Scientist: The binder covers a mostly helical face of the bacterial ribonuclease VapC, where small nonpolar patches lie among charged side chains.

The target is MRFLLDTNACVDYLTGRYPKAVKRIQESSPEDLCLSSVVVAELRYGADHSARRRTNHARIDALLAEIECLDFDLRAAAAYGRVRAQLEAAGRPIGPNDMLIAAHALSRRLSVVTDNVAEFGRVRGLKVRNWRQ

The starting minibinder is MVERMLEYADELRAFAESQSGALRERLLKMLEDFLNTKDEVLAQALLYMAFQTRRTYGVEFPKDEFVREFMAKQEEEIDIL

Folding the sequences together gives this model.
Amino acid sequence: MRFLLDTNACVDYLTGRYPKAVKRIQESSPEDLCLSSVVVAELRYGADHSARRRTNHARIDALLAEIECLDFDLRAAAAYGRVRAQLEAAGRPIGPNDMLIAAHALSRRLSVVTDNVAEFGRVRGLKVRNWRQ
Amino acid sequence: MVERMLEYADELRAFAESQSGALRERLLKMLEDFLNTKDEVLAQALLYMAFQTRRTYGVEFPKDEFVREFMAKQEEEIDIL
Repeated sequence: MRFLLDTNACVDYLTGRYPKAVKRIQESSPEDLCLSSVVVAELRYGADHSARRRTNHARIDALLAEIECLDFDLRAAAAYGRVRAQLEAAGRPIGPNDMLIAAHALSRRLSVVTDNVAEFGRVRGLKVRNWRQ
Repeated sequence: MVERMLEYADELRAFAESQSGALRERLLKMLEDFLNTKDEVLAQALLYMAFQTRRTYGVEFPKDEFVREFMAKQEEEIDIL
């Protein structure tokens, strides 16, 4: 397991938007990819907020049939404390769910796949990949 | 709806078996999950992902009206953002 997809990377895959990102996901071995349960929570909210609620939940179910979801556990929680403290000390906040996603990736020594390189790049020690490019 | 989707299972299998590595394995798994599910909405989501995968690798949709209409409807209806 090497890469943790952020929420937008999952949406890129589901929509077929950004063909380069889609291709890289499809070329990856299934055992190399994962999601955070925080990412899945954001996707479930997106489906519940959408006009096509049932169909969008089924799309998330299809995604989870292909890609393993990791639970945000106590190790991720410990990493979160360090990430938040580091970002506050630097005066460089990122989104609250992005902090959880970044901490989860750090706790598992995973690279985050995201188009938001500017924000995730603020997290010390986090490897970040942009598969849209 | 499901019966029309099953008509393309053989075509998708032939495409998957013409591939190798992770792509082949991913496509064959999508097809297996599609064939085993009783949930028609989940079946549609799985079929969409399989056709999207095929399209990503440069294989264009057949001229079949069902596939064109199905993909267009799925792409119009995706509003998860």

Colleague: Every structure and binding outcome here is computed, and none comes from an experiment. Each trial swaps binder residues in the incumbent, the best design so far.

Scientist: What does Q52R do, in helix 3?

Colleague: It is predicted to be helpful and is kept. Like glutamine, arginine hydrogen-bonds to the backbone of target Tyr13 and rests against Gly16, but it drops the bond to Gly16. These contacts don't explain the gain.

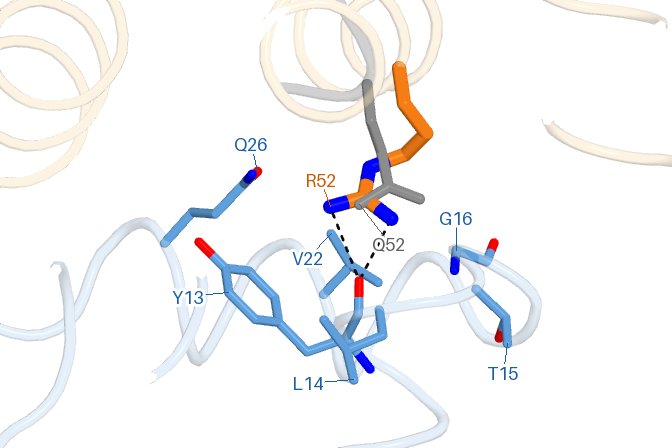
Q52R near target Tyr13 and Gly16, with the old side chain gray, the new one orange and target residues blue. Here and below, any dashes link polar atoms that lie close in one sampled model; the text counts only contacts that most of the models share.

Scientist: And K29R in helix 2, with E77K in helix 4?

Colleague: Expect a much weaker binder, so the incumbent stays. Binder Lys29 only grazes target Ala65, while binder Glu77 lies against target Arg52. The variant has no reliable placement. Lysine beside that arginine could cause repulsion, but neither swap is tested alone.

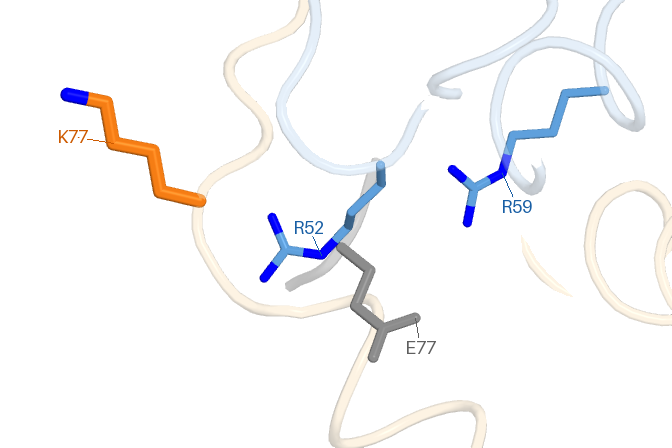
E77K near target Arg52 and Arg59, overlaid on the earlier pose.

Scientist: What about L42A and L46I, both in helix 3?

Colleague: They are predicted to be very harmful and are dropped. Both leucines cover target Ala62, and binder Leu42 also reaches target Asp61. The variant's position is uncertain. Alanine removes bulk and isoleucine branches near the backbone, so either might spoil the fit.

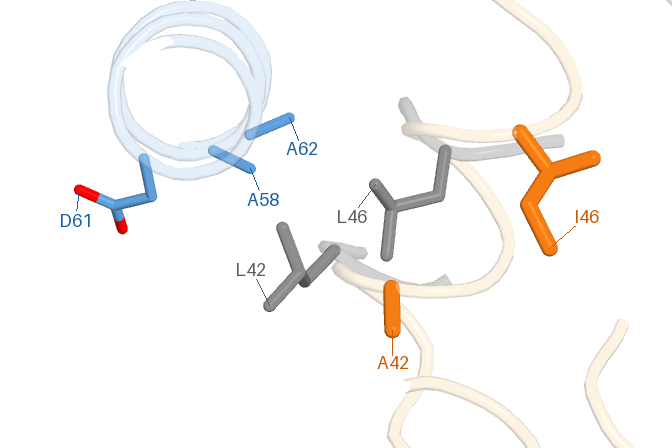
L42A and L46I near target Asp61 and Ala62, overlaid on the earlier pose.

Scientist: How do L46F and R54M fare in that helix?

Colleague: This variant is expected to be a stronger binder and becomes the incumbent. The phenylalanine keeps leucine's contact with target Ala62 and adds Ala65. Binder position 54 has no lasting contact either way. A broad ring plausibly suits the flat alanine patch, though the credit belongs to the pair.

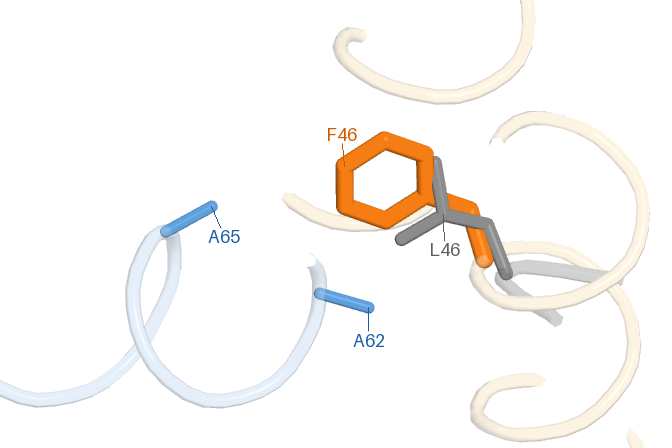
L46F beside target Ala62 and Ala65.

Scientist: Suppose we make D33W in helix 2 and Q74W in helix 4?

Colleague: They are predicted to be harmless, with no gain, so the incumbent stands. Binder Trp33 covers target Ala65 and Glu66, where aspartate only brushed Ala65. Binder Trp74 lies against target Thr55 and Arg59, keeping the backbone hydrogen bond to Arg59 but losing glutamine's other one. Added packing may just offset the losses.

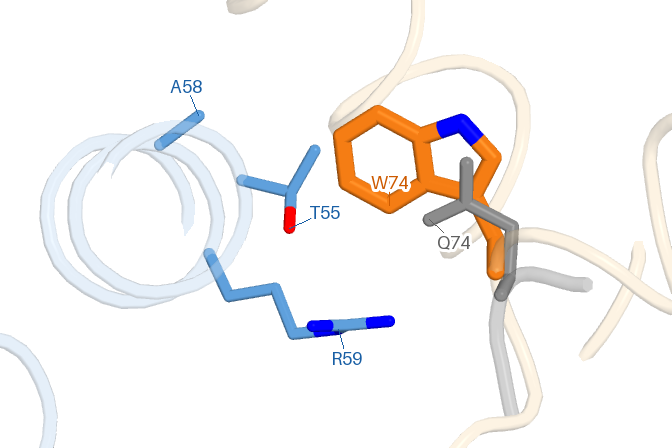
Q74W beside target Thr55 and Arg59.

Scientist: What of R26E, Y48H and E77A, across helices 2, 3 and 4?

Colleague: The prediction is a far weaker binder, which is discarded. Binder Arg26 bonds to the backbone of target Ile25, Gln26 and Ser28 and forms a salt bridge with Glu66. Glutamate loses all that and brings like charges together, a likely cost. Binder position 48 stays marginal, while Ala77 trades packing on target Arg52 for a backbone bond.

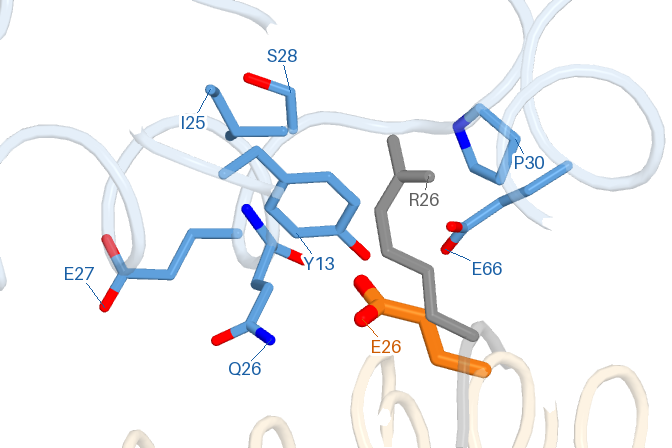
R26E near target Ile25, Gln26, Ser28 and Glu66.

Scientist: And A45E in helix 3, with Q74V in helix 4?

Colleague: The pair is predicted to be harmful and isn't kept. Binder Glu45 retains alanine's contacts with target Ala58 and Arg59 and adds a salt bridge to Arg59. But binder Val74 loses both of glutamine's hydrogen bonds to that arginine, perhaps outweighing the new bridge.

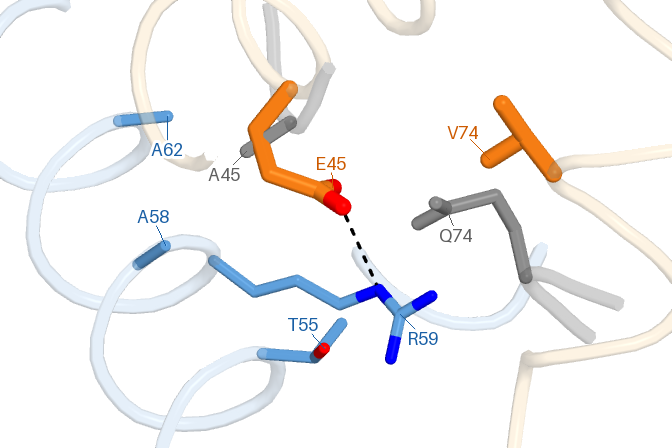
A45E and Q74V around target Ala58 and Arg59.

Scientist: What happens with R52E, E76A and I78F?

Colleague: We expect a weaker binder and keep the incumbent. Binder Glu52 still touches target Gly16 but loses arginine's hydrogen bond, here to the Thr15 backbone. Binder position 76, in helix 4, has no regular partner. In the tail, Phe78 adds target Leu14 to isoleucine's contacts with Thr15 and Arg59. Glutamate may suit backbone carbonyls poorly, but the swaps can't be separated.

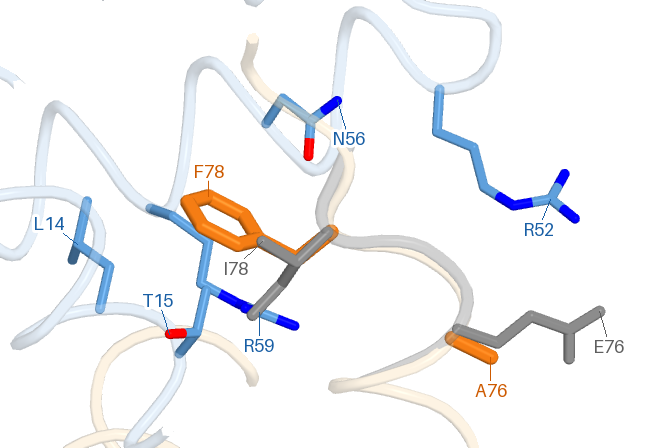
I78F and E76A, with target Leu14, Thr15 and Arg59.

Scientist: How about V41L in helix 3 and P62E in the following loop?

Colleague: Together they are predicted to be helpful and carry forward. Leucine leans on target Arg54 just as valine does, and binder position 62 stays off the interface. The contacts offer no explanation, though leucine generally suits helices better.

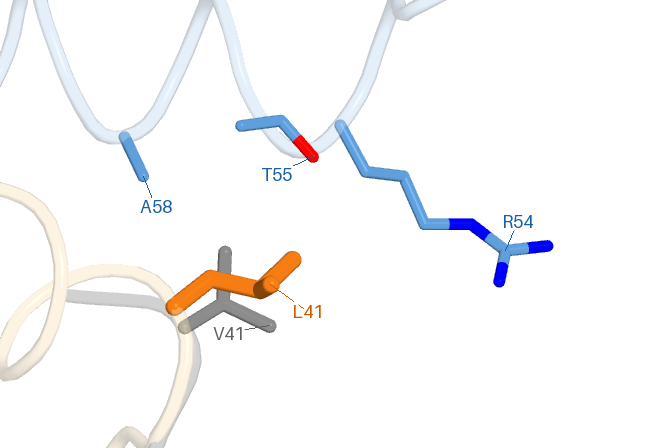
V41L beside target Arg54.

Scientist: And M30L in helix 2, with L81I at the tail's tip?

Colleague: Predicted binding is about unchanged, and neither is adopted. Either residue at binder position 30 only skims target Glu66. Binder Ile81 loses leucine's packing on target Val11 and Gly46, suggesting some tolerance at the tip.

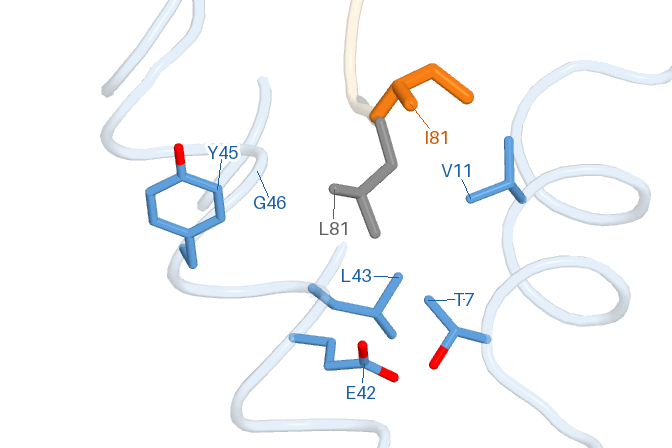
L81I near target Val11 and Gly46.

Scientist: What do R26H in helix 2 and Y57A in helix 3 do?

Colleague: They are predicted to be harmless but no improvement, so the incumbent remains. Histidine keeps the bonds to the backbone of target Ile25 and Ser28 and replaces the Glu66 salt bridge with a hydrogen bond. Binder Ala57 gives up tyrosine's contacts with target Lys23, Gln26 and Glu27. Hydrogen bonding at binder position 26 may matter more than full charge.

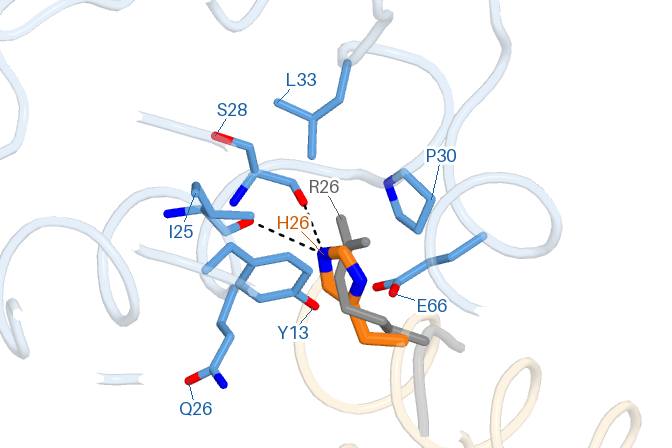
R26H among target Ile25, Ser28 and Glu66.

Scientist: And R26M with L81Y?

Colleague: That should be a weaker binder, by prediction, and is set aside. Methionine still touches target Gln26 and Glu66 but makes none of arginine's polar bonds, which fits that idea. However, the tail tyrosine also loses leucine's packing, merely grazing target Val11.

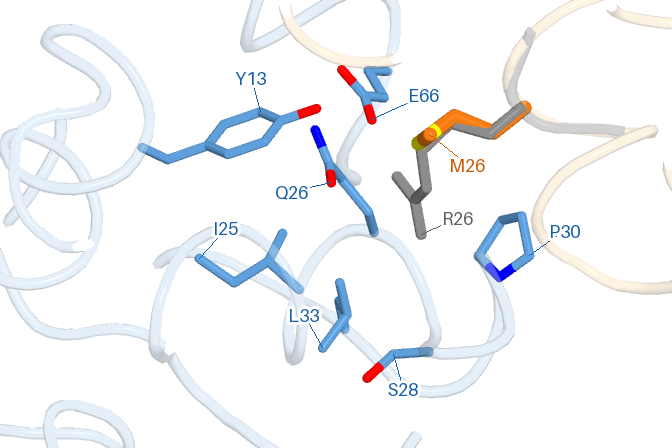
R26M near target Gln26 and Glu66.

Scientist: What about Y48L and M49L in helix 3?

Colleague: These are predicted to be neutral and aren't retained. Binder Leu48 loses tyrosine's hydrogen bond to the target Thr15 backbone, though binder Arg52 picks one up, possibly compensating. Binder Leu49 sits against target Tyr13 as methionine does.

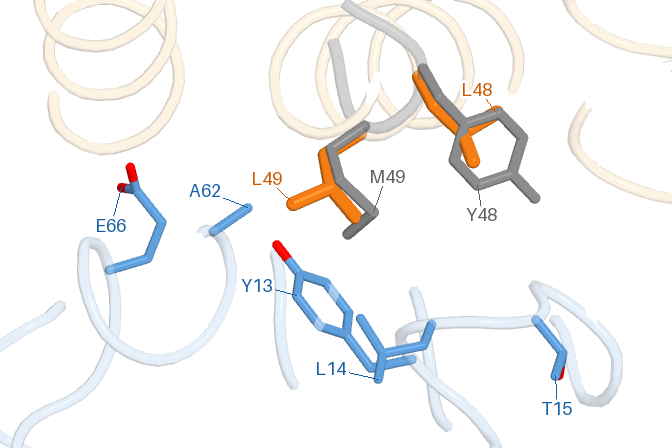
M49L and Y48L near target Tyr13 and Thr15.

Scientist: And D33N alone, in helix 2?

Colleague: It is predicted to be harmless, and the incumbent holds. Both side chains scarcely reach target Ala65, so the charge seems unimportant.

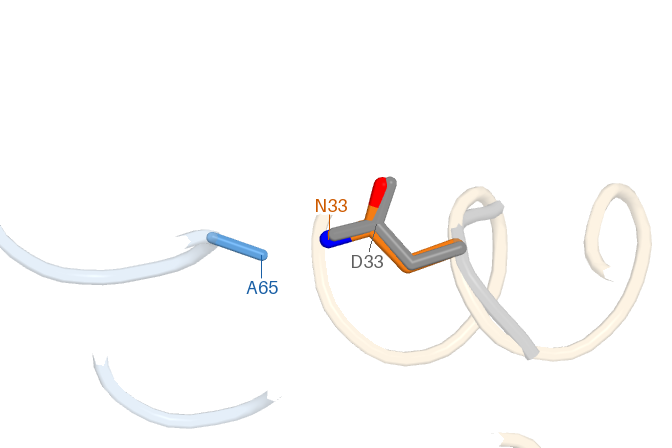
D33N near target Ala65.

Scientist: How do M30K and N36E in helix 2 fare, with E60N in a loop?

Colleague: A stronger binder is expected, and all three are kept. Methionine only brushes target Tyr13 and Glu66, whereas lysine forms a salt bridge with Glu66. Binder positions 36 and 60 make no stable contact. The bridge is the likeliest reason, although it isn't isolated.

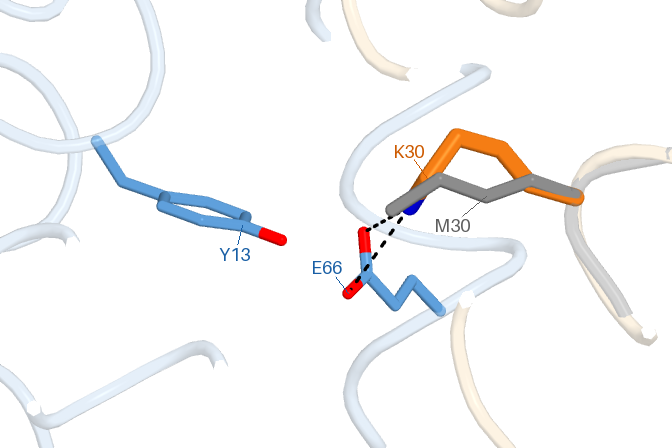
M30K beside target Tyr13 and Glu66.

Scientist: What does D33N do on this incumbent?

Colleague: Again the predicted effect is neutral, and it is left out. Position 33 still just skims target Ala65. Binder Lys30 gains a hydrogen bond to target Tyr13, while binder Lys29 loses one to the Ala65 backbone.

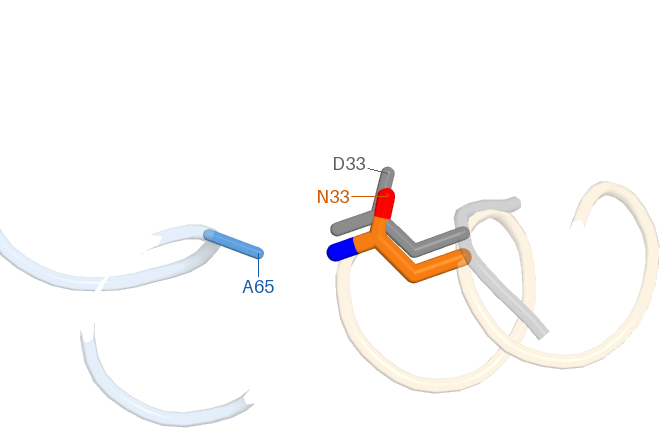
D33N beside target Ala65.

Scientist: And L27F in helix 2, with A50L and R52N in helix 3?

Colleague: The trio is predicted to be helpful and makes the new incumbent. Binder Asn52 loses arginine's bonds to the backbone of target Tyr13 and Leu14, only grazing Gly16 and Val22. Binder positions 27 and 50 have no steady target contact before or after. Elsewhere, binder Leu23 gains a backbone bond with target Gln26, and binder Tyr48 bonds to the target Thr15 backbone. Larger internal side chains might reseat the helices, but that is inference.

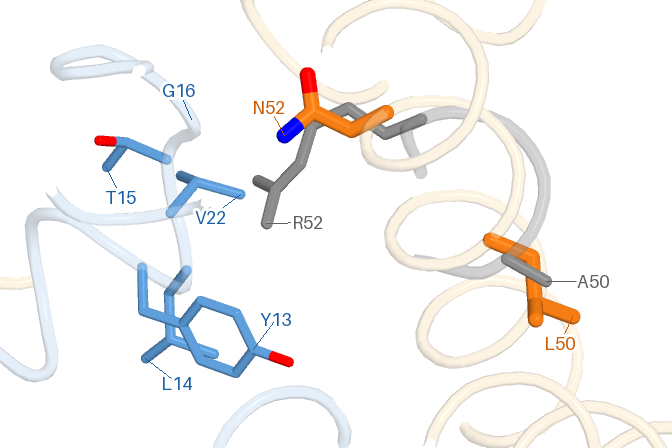
R52N and A50L, with target Tyr13, Gly16 and Val22.

Scientist: What about L41K and Y57R in helix 3?

Colleague: They are predicted to be harmful, so neither stays. Lysine loses leucine's contact with target Arg54, perhaps through repulsion. Binder Arg57 turns tyrosine's hydrogen bond with target Glu27 into a salt bridge but leaves Lys23. Binder Leu23 also loses its hold on target Gln26.

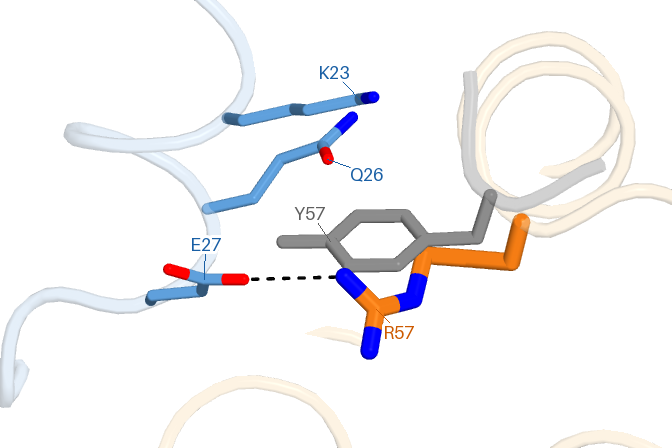
Y57R near target Lys23 and Glu27.

Scientist: And R26L in helix 2, with E77D in helix 4?

Colleague: Expect a far weaker binder, leaving the incumbent in place. Leucine keeps none of arginine's contacts, including those with target Ile25, Ser28 and Glu66. Binder Asp77 gains a salt bridge with target Arg52 but loses the backbone bond to Arg59. The lost network at binder position 26 is the likelier cause, though both may contribute.

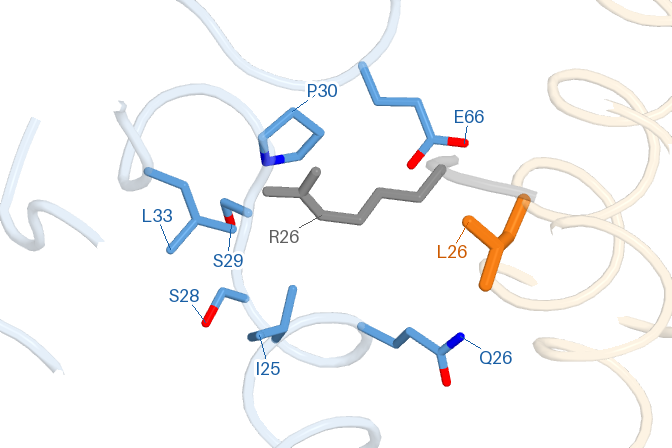
R26L near target Ile25, Ser28 and Glu66.

Scientist: Which design is best overall?

Colleague: The incumbent formed by L27F, A50L and R52N, which also carries M30K, N36E, V41L, L46F, R54M, E60N and P62E. It is predicted to bind far more strongly than the start, with a confidently modelled interface.

Its sequence is MVERMLEYADELRAFAESQSGALRERFLKKLEDFLETKDELLAQAFLYMLFNTMRTYGVNFEKDEFVREFMAKQEEEIDIL

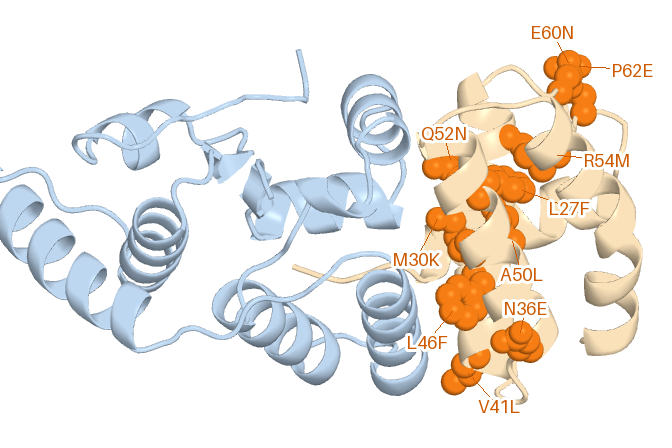
The final complex, with the target pale blue, the binder pale orange and side chains that differ from the start as orange spheres.

Scientist: So what does this target want from a binder?

Colleague: The predictions favor a hydrogen-bond donor, arginine or histidine, at binder position 26, facing the backbone of target Ile25 and Ser28, with binder Lys30 joining it at target Glu66. They favor sizeable nonpolar residues, binder Leu42 and Phe46, over the target's Ala62 and Ala65 patch, and binder Leu41 against target Arg54. Binder Gln74 and Glu77 hold target Arg59 and Arg52. Binder positions 33, 48 and 81 look more forgiving.

They disfavor acidic or nonpolar residues at binder position 26, alanine at 42 combined with isoleucine at 46, and lysine facing the target's arginines. Every variant replacing binder Glu77 is predicted to be much weaker, though always alongside other swaps. Most of these lessons rest on such grouped swaps, and several variants show that a new salt bridge doesn't guarantee stronger predicted binding.